A minibinder against the DUF5615 domain-containing protein of Desulfatirhabdium butyrativorans

Target sequence, which may be one domain of the protein: MRVKLDECVDVRLKARFESYGHDTETVYSEKVSGASDSSIYELCLLEKRALVTQDMDFGNPFRFDPLPTEGIIVLRNPSQGLSELALLVEMTLLHLCVEISAGHLWVVGKQGIRIWPA

Starting binder, 73 residues: SSIEEIDRDLQFHTTLLNLALGYIQVLKREIKRNAGDRARVARNRARVARIKRDVPRLRRIIARLQAERAAAQ

A model of the two together, with the target as the first chain:
Amino acid sequence: MRVKLDECVDVRLKARFESYGHDTETVYSEKVSGASDSSIYELCLLEKRALVTQDMDFGNPFRFDPLPTEGIIVLRNPSQGLSELALLVEMTLLHLCVEISAGHLWVVGKQGIRIWPA
Amino acid sequence: SSIEEIDRDLQFHTTLLNLALGYIQVLKREIKRNAGDRARVARNRARVARIKRDVPRLRRIIARLQAERAAAQ
């Protein structure tokens, strides 16, 4: 799958996505440019990439409609810890082996993965 | 406390291991159900192989955390 990570992500997390066969890009250069949430969403549409983000603003499907996208995957990491982020990434990678993200919002947390629409 | 942190991490990695093992079974059922779709079978076999490759890493993390917990008591 083609994936966009919307944060400056440790190279090891990008490598984890690539180890599962995902063509992965980061928004590192766009953070340097100051890209907005709407610009990130539109870029993922243009590039046909699923978005993986810690920004809970993307968890509102009425602001950021998942239907035209390759998927919007929001990692709920309230502690902001790197080890907790890594665990949510592992849950995401496993679930991508069994479910299609295209057209869906995924909210990934310690308690599980919520998918909209069901 | 450090025991609470170890227990939280242990629970999380145990959950990941159980998810990994469960997804392998889901994919194996899909391979059997869709045996005539060779492209789908090949994709699902590759997914099983990737998950299986990660299982030993998860088991090592869990074993390390169990040892740390025992040392912390």

The site is mostly helical. The target's L87, L88, M91, L94, C97 and V98 form a hydrophobic stretch, accompanied by E90, H95 and the loop residue K110, while R16, S19 and Y20 supply a more polar region. Helix 1 of the starting binder lies along the hydrophobic stretch, and helix 2 reaches the target's R16, Y20, E90, L94 and C97. All structures and binding effects here are computed predictions, not experimental results.

Each round alters the working design, meaning the best one so far, and is compared with it.

Round 1 makes L27F in helix 1, and the variant is predicted to bind worse. The leucine rests against the target's V98, whereas with phenylalanine the model cannot place the binder reliably. The larger, rigid ring may fit poorly there.

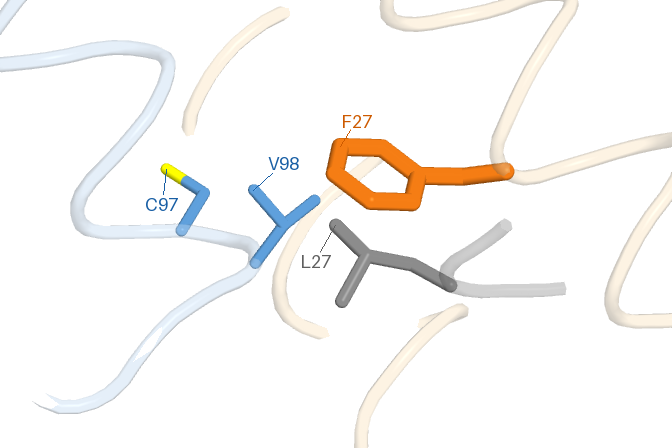
L27F beside target C97 and V98, with the old side chain in gray, the new one in orange and target residues in blue. Each close-up shows one of several predicted models, with close polar atoms joined by dashes; the text goes by what most predictions agree on, which may be fewer bonds.

Round 2 combines L16Y and Y23F in helix 1, and the predicted effect is negative. The binder's L16 lies against target E90 and M91, and its Y23 meets L94, H95 and V98, with a hydrogen bond to H95. The variant has no dependable binding position, and the blame cannot be assigned to either substitution from this round alone.

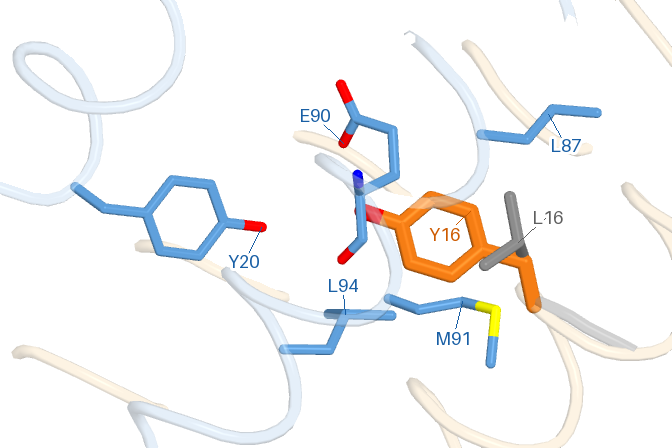
L16Y, laid onto the earlier design's pose, among target Y20, L87, E90, M91 and L94.

In round 3, A20W in helix 1 is predicted to diminish binding. Alanine's methyl group sits against the target's L94, and with tryptophan the binder's placement becomes uncertain. The helices probably approach too closely here to admit a bulky ring.

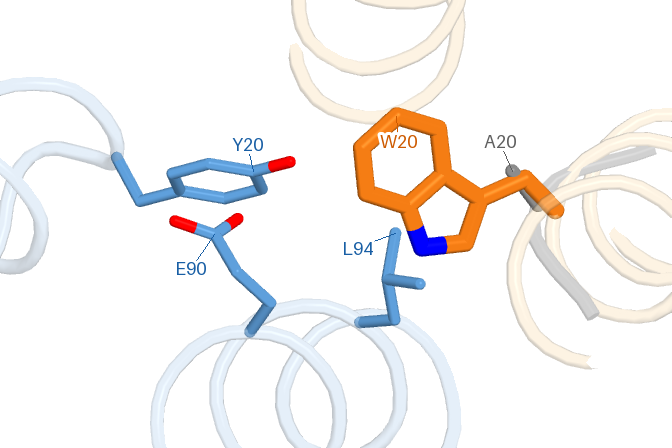
A20W, laid onto the earlier design's pose, near target Y20, E90 and L94.

Round 4 tries V26Y in helix 1, with little change in predicted binding. Valine has no steady partner, while tyrosine reaches the target's V98, and the binder's R8 no longer sits near the like-charged target K110. These changes bring no clear benefit, so valine stays.

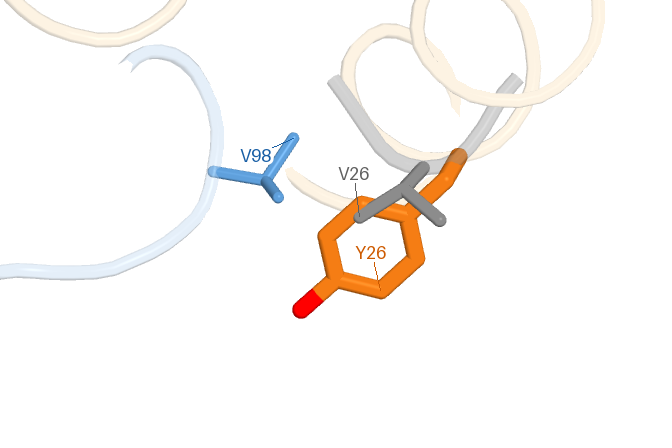
V26Y beside target V98.

With D54K in helix 2, the round 5 variant is less likely to bind, by the model. Aspartate forms a salt bridge with the target's R16, although it is also near the acidic E90. Lysine leaves the binder without a well-defined position, suggesting that pairing with R16 matters more than relieving repulsion from E90.

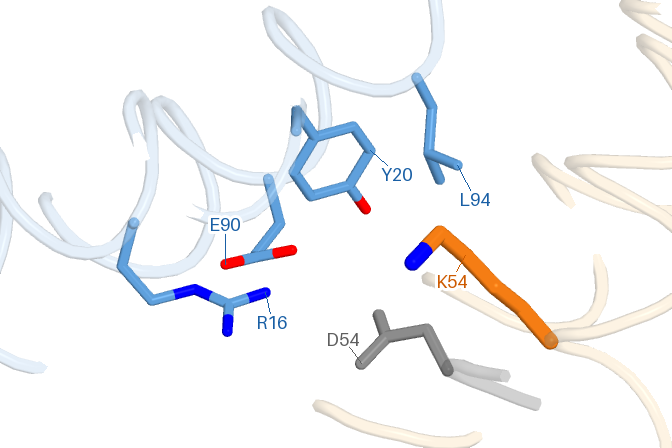
D54K among target R16, Y20, E90 and L94.

Round 6 makes L58Y in helix 2, which is predicted to boost binding. Leucine has no lasting contact, but the longer tyrosine offers a hydroxyl and hydrogen-bonds to the target's E90, a plausible source of the gain. Elsewhere, binder L16 picks up target L87, binder R50 bonds to the backbone of target S19, and binder R8 is no longer near target K110. L58Y joins the working design.

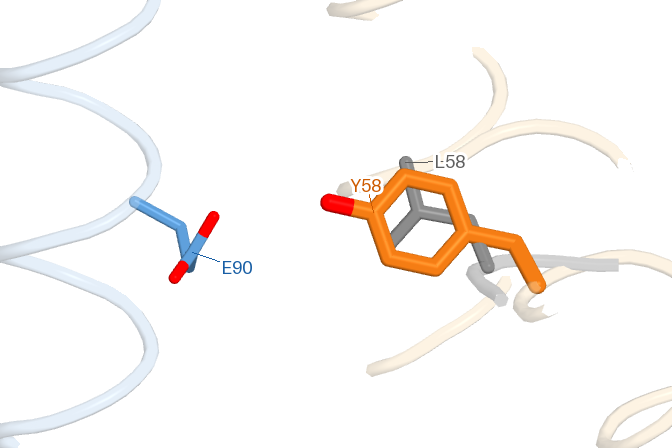
L58Y beside target E90.

Round 7 takes Y23F alone, and the variant is predicted to bind far better. The ring still meets the target's L94, H95 and V98, although the hydrogen bond to H95 disappears, as does the contact between binder L16 and target L87. Burying a hydroxyl in this largely hydrophobic spot may cost more than its bond repays. Y23F is carried forward. The result also points to L16Y as the likely problem in round 2, though that variant lacked L58Y.

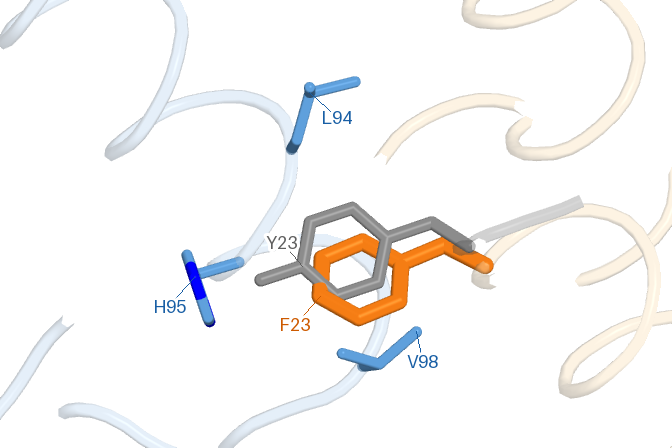
Y23F against target L94, H95 and V98.

In round 8, the predicted effect of F23N is strongly negative. Asparagine hydrogen-bonds to the backbone of the target's L94 and touches V98, but gives up the ring's packing against L94 and H95. Hydrophobic coverage appears to be worth more here than a hydrogen bond.

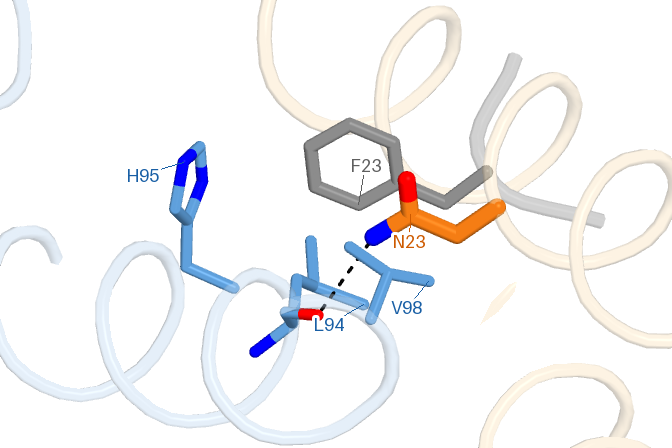
F23N near target L94, H95 and V98.

Round 9 tries F23I, which is predicted to bind about as well as the working design. Isoleucine keeps the target's L94 and V98 but not H95, and binder L19 now reaches L94. In helix 2, R50 moves its hydrogen bond from target Y20 to S19 and nears R16, I51 loses target C97, and R57 loses its salt bridge to target E90. An aromatic ring seems not to be essential, but F23 stays.

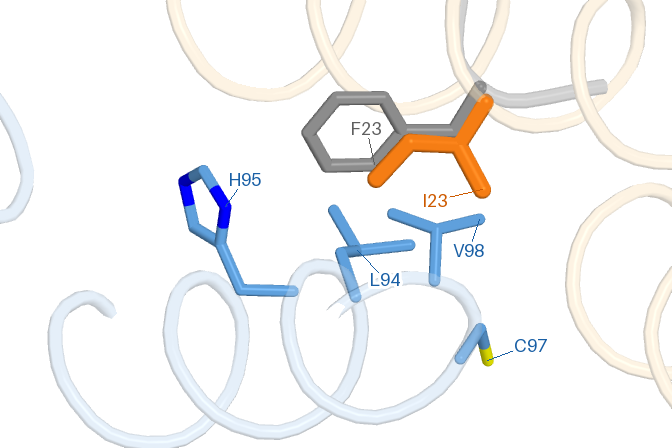
F23I among target L94, H95, C97 and V98.

R57P, in helix 2, leaves predicted binding about level in round 10. Arginine pairs with the target's E90 but also lies near the positive R16, so losing both interactions with proline may roughly cancel out. Binder R50 again shifts its hydrogen bond from target Y20 to S19 and approaches R16. The substitution is not kept.

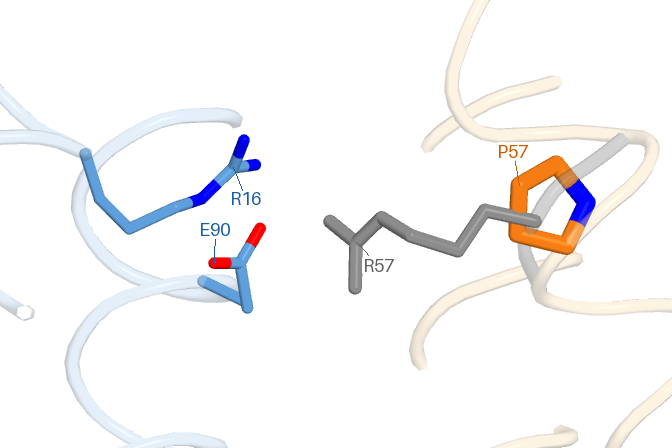
R57P near target R16 and E90.

Round 11 makes H13F in helix 1, and the predicted effect is neutral. Either ring leans on the target's L87, so the added hydrophobicity seems to buy little. Histidine remains.

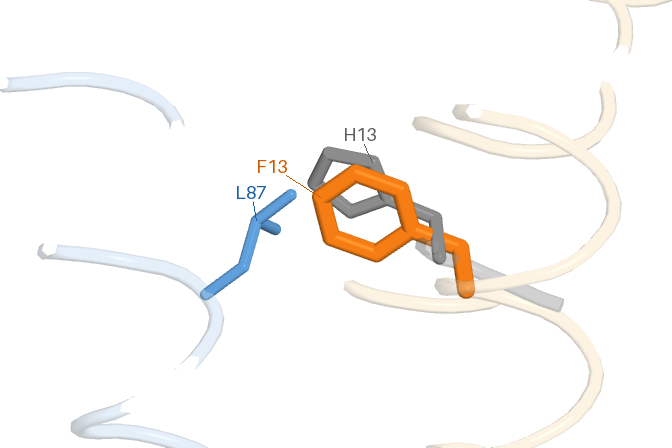
H13F beside target L87.

In round 12, D54T is predicted to diminish binding sharply. In the working design, the aspartate bridges to the target's R16 and both touches and hydrogen-bonds to its Y20. The neutral threonine only grazes R16, Y20 and E90. Together with D54K, this suggests that the carboxylate is an anchor for helix 2.

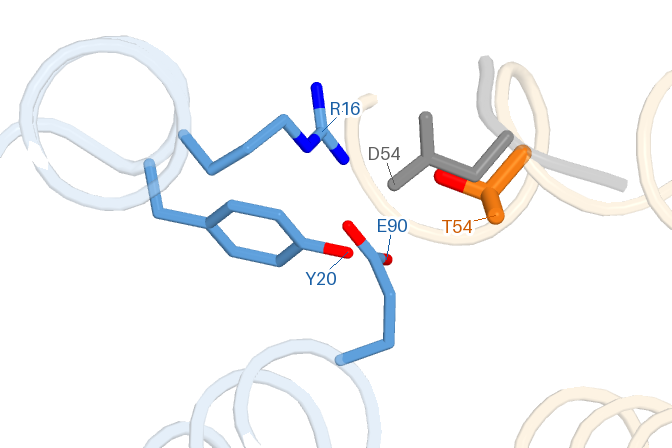
D54T among target R16, Y20 and E90.

Round 13 pairs F12Y with F23L in helix 1, and the variant is much less likely to bind, by the model. Tyrosine keeps the contacts of F12 with the target's L87 and K110. Leucine holds target L94 and V98 but loses H95, while binder L19 gains L94. The tolerated F23I shows those same changes, so the contacts do not explain the drop, and neither substitution is isolated.

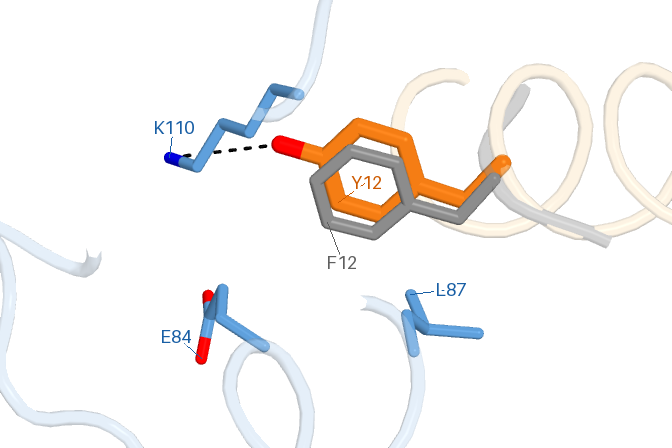
F12Y near target E84, L87 and K110.

Round 14 combines F12K in helix 1 with R50T in helix 2, and predicted binding hardly changes. Lysine loses the target's K110 but retains L87, adding a hydrogen bond to S83 and a salt bridge to E84. Threonine still touches target Y20 without bonding to its backbone, and binder L16 replaces H13 against target L87. Gains and losses may offset each other, and neither substitution is kept.

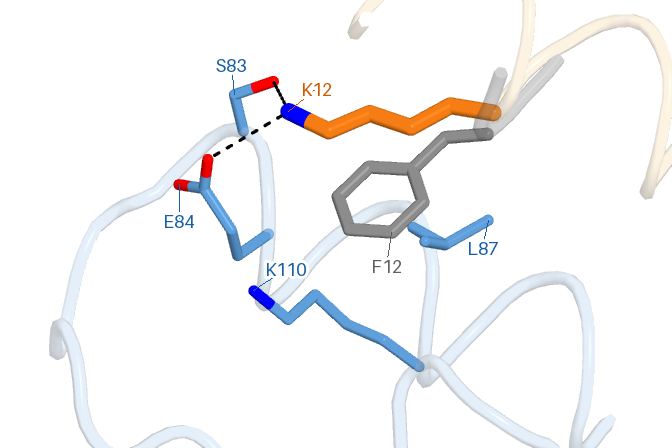
F12K among target S83, E84, L87 and K110.

With A20E in helix 1 and R47G in helix 2, the round 15 variant is predicted to bind far worse. Binder A20 sits against target L94, and binder R47 touches target C97 and bonds to its backbone. After the changes, the model finds no convincing arrangement. A buried charge, the lost arginine contacts or a helix loosened by glycine could each contribute.

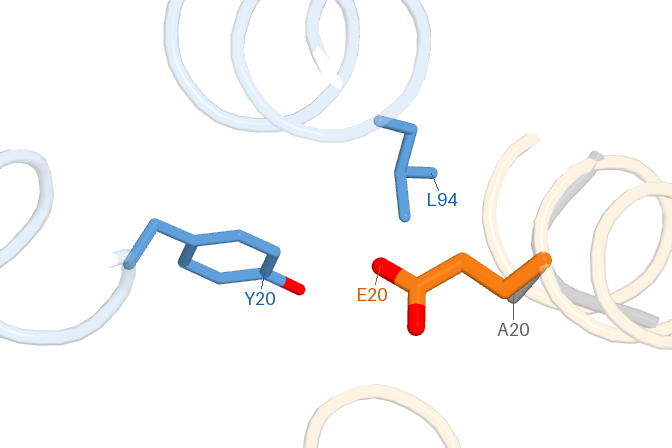
A20E, laid onto the earlier design's pose, near target Y20 and L94.

Round 16 makes A20P, with a strongly negative predicted effect. Alanine's fit against the target's L94 gives way to an uncertain complex. Proline lacks the backbone hydrogen that a helix needs, so it may distort helix 1 in the middle of the binding face.

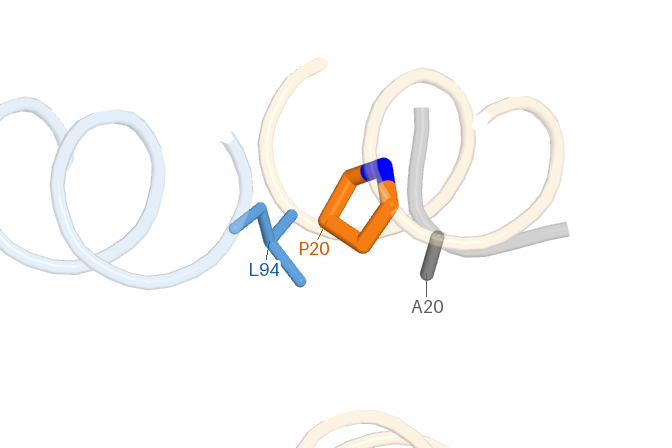
A20P, laid onto the earlier design's pose, beside target L94.

In round 17, H13R and L27Q in helix 1 are together predicted to diminish binding greatly. Arginine keeps histidine's contact with the target's L87. Glutamine retains target V98 but loses C97, which leucine also touches in the working design, and binder R50 loses its bond to the backbone of target Y20. Added polarity along the hydrophobic stretch may be the cause, but the two effects cannot be separated.

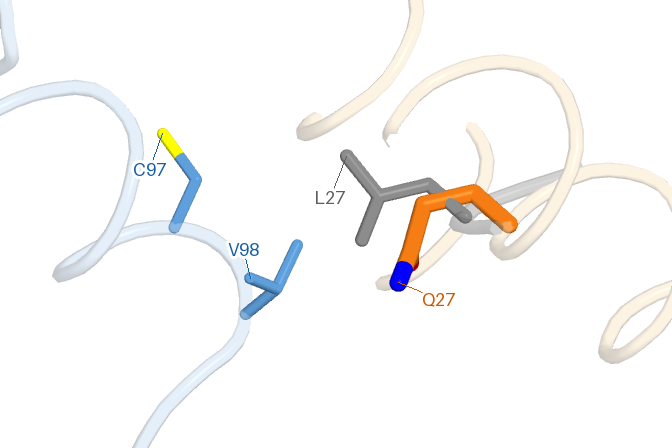
L27Q beside target C97 and V98.

Round 18 makes D9Q and E30R in helix 1, and the variant is predicted to bind better. Position 9 has no steady target contact before or after. E30 has none either, but arginine reaches the target's V98, lying against it and hydrogen-bonding to its backbone. That contact is a plausible reason for the gain, although removing negative charge at either position could also matter. Both substitutions are kept.

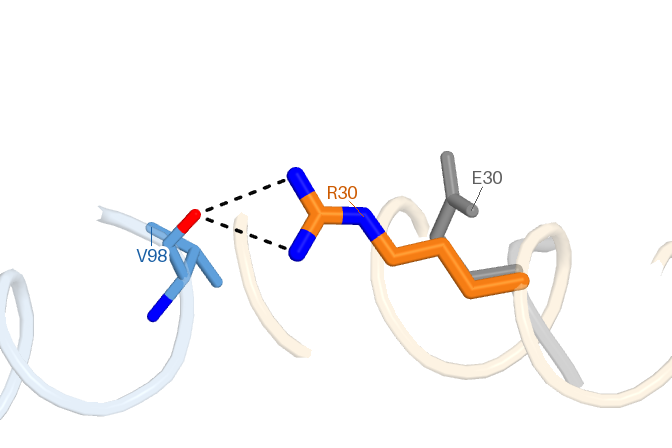
E30R beside target V98.

The best design overall carries D9Q, Y23F, E30R and L58Y. It is predicted to bind far better than the starting binder, and its interface is modelled with confidence.

Final binder: SSIEEIDRQLQFHTTLLNLALGFIQVLKRRIKRNAGDRARVARNRARVARIKRDVPRYRRIIARLQAERAAAQ

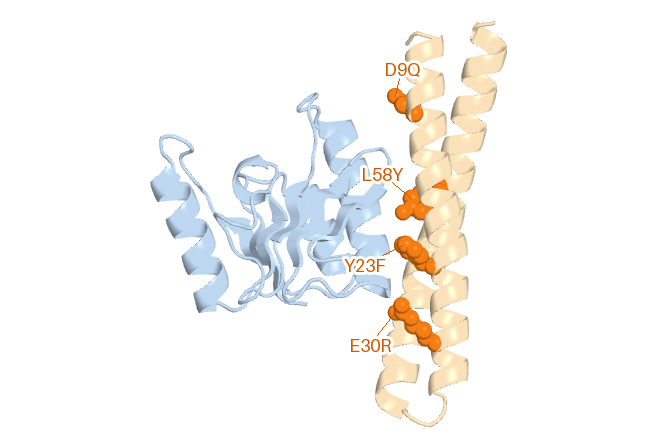
The final complex, with the target in pale blue, the binder in pale orange and the side chains that differ from the start as orange spheres.

The predictions favor a binder whose helix 1 covers the target's hydrophobic stretch from L87 to V98, using F12, L16, a small alanine at 20 and leucine at 27. Binder position 23 does best with a well-fitting nonpolar side chain, phenylalanine or isoleucine. Around this core, they favor specific polar contacts: aspartate at binder position 54 for target R16 and Y20, tyrosine at 58 for target E90, and possibly arginine at 30, tested only with D9Q, for the backbone of target V98. Binder positions 13, 26 and 57 tolerate at least some change. The predictions argue against tryptophan or proline at 20, polar groups at 23, phenylalanine at 27 and loss of the acid at 54, and less certainly against tyrosine at 16 or new polar side chains at 20 and 27.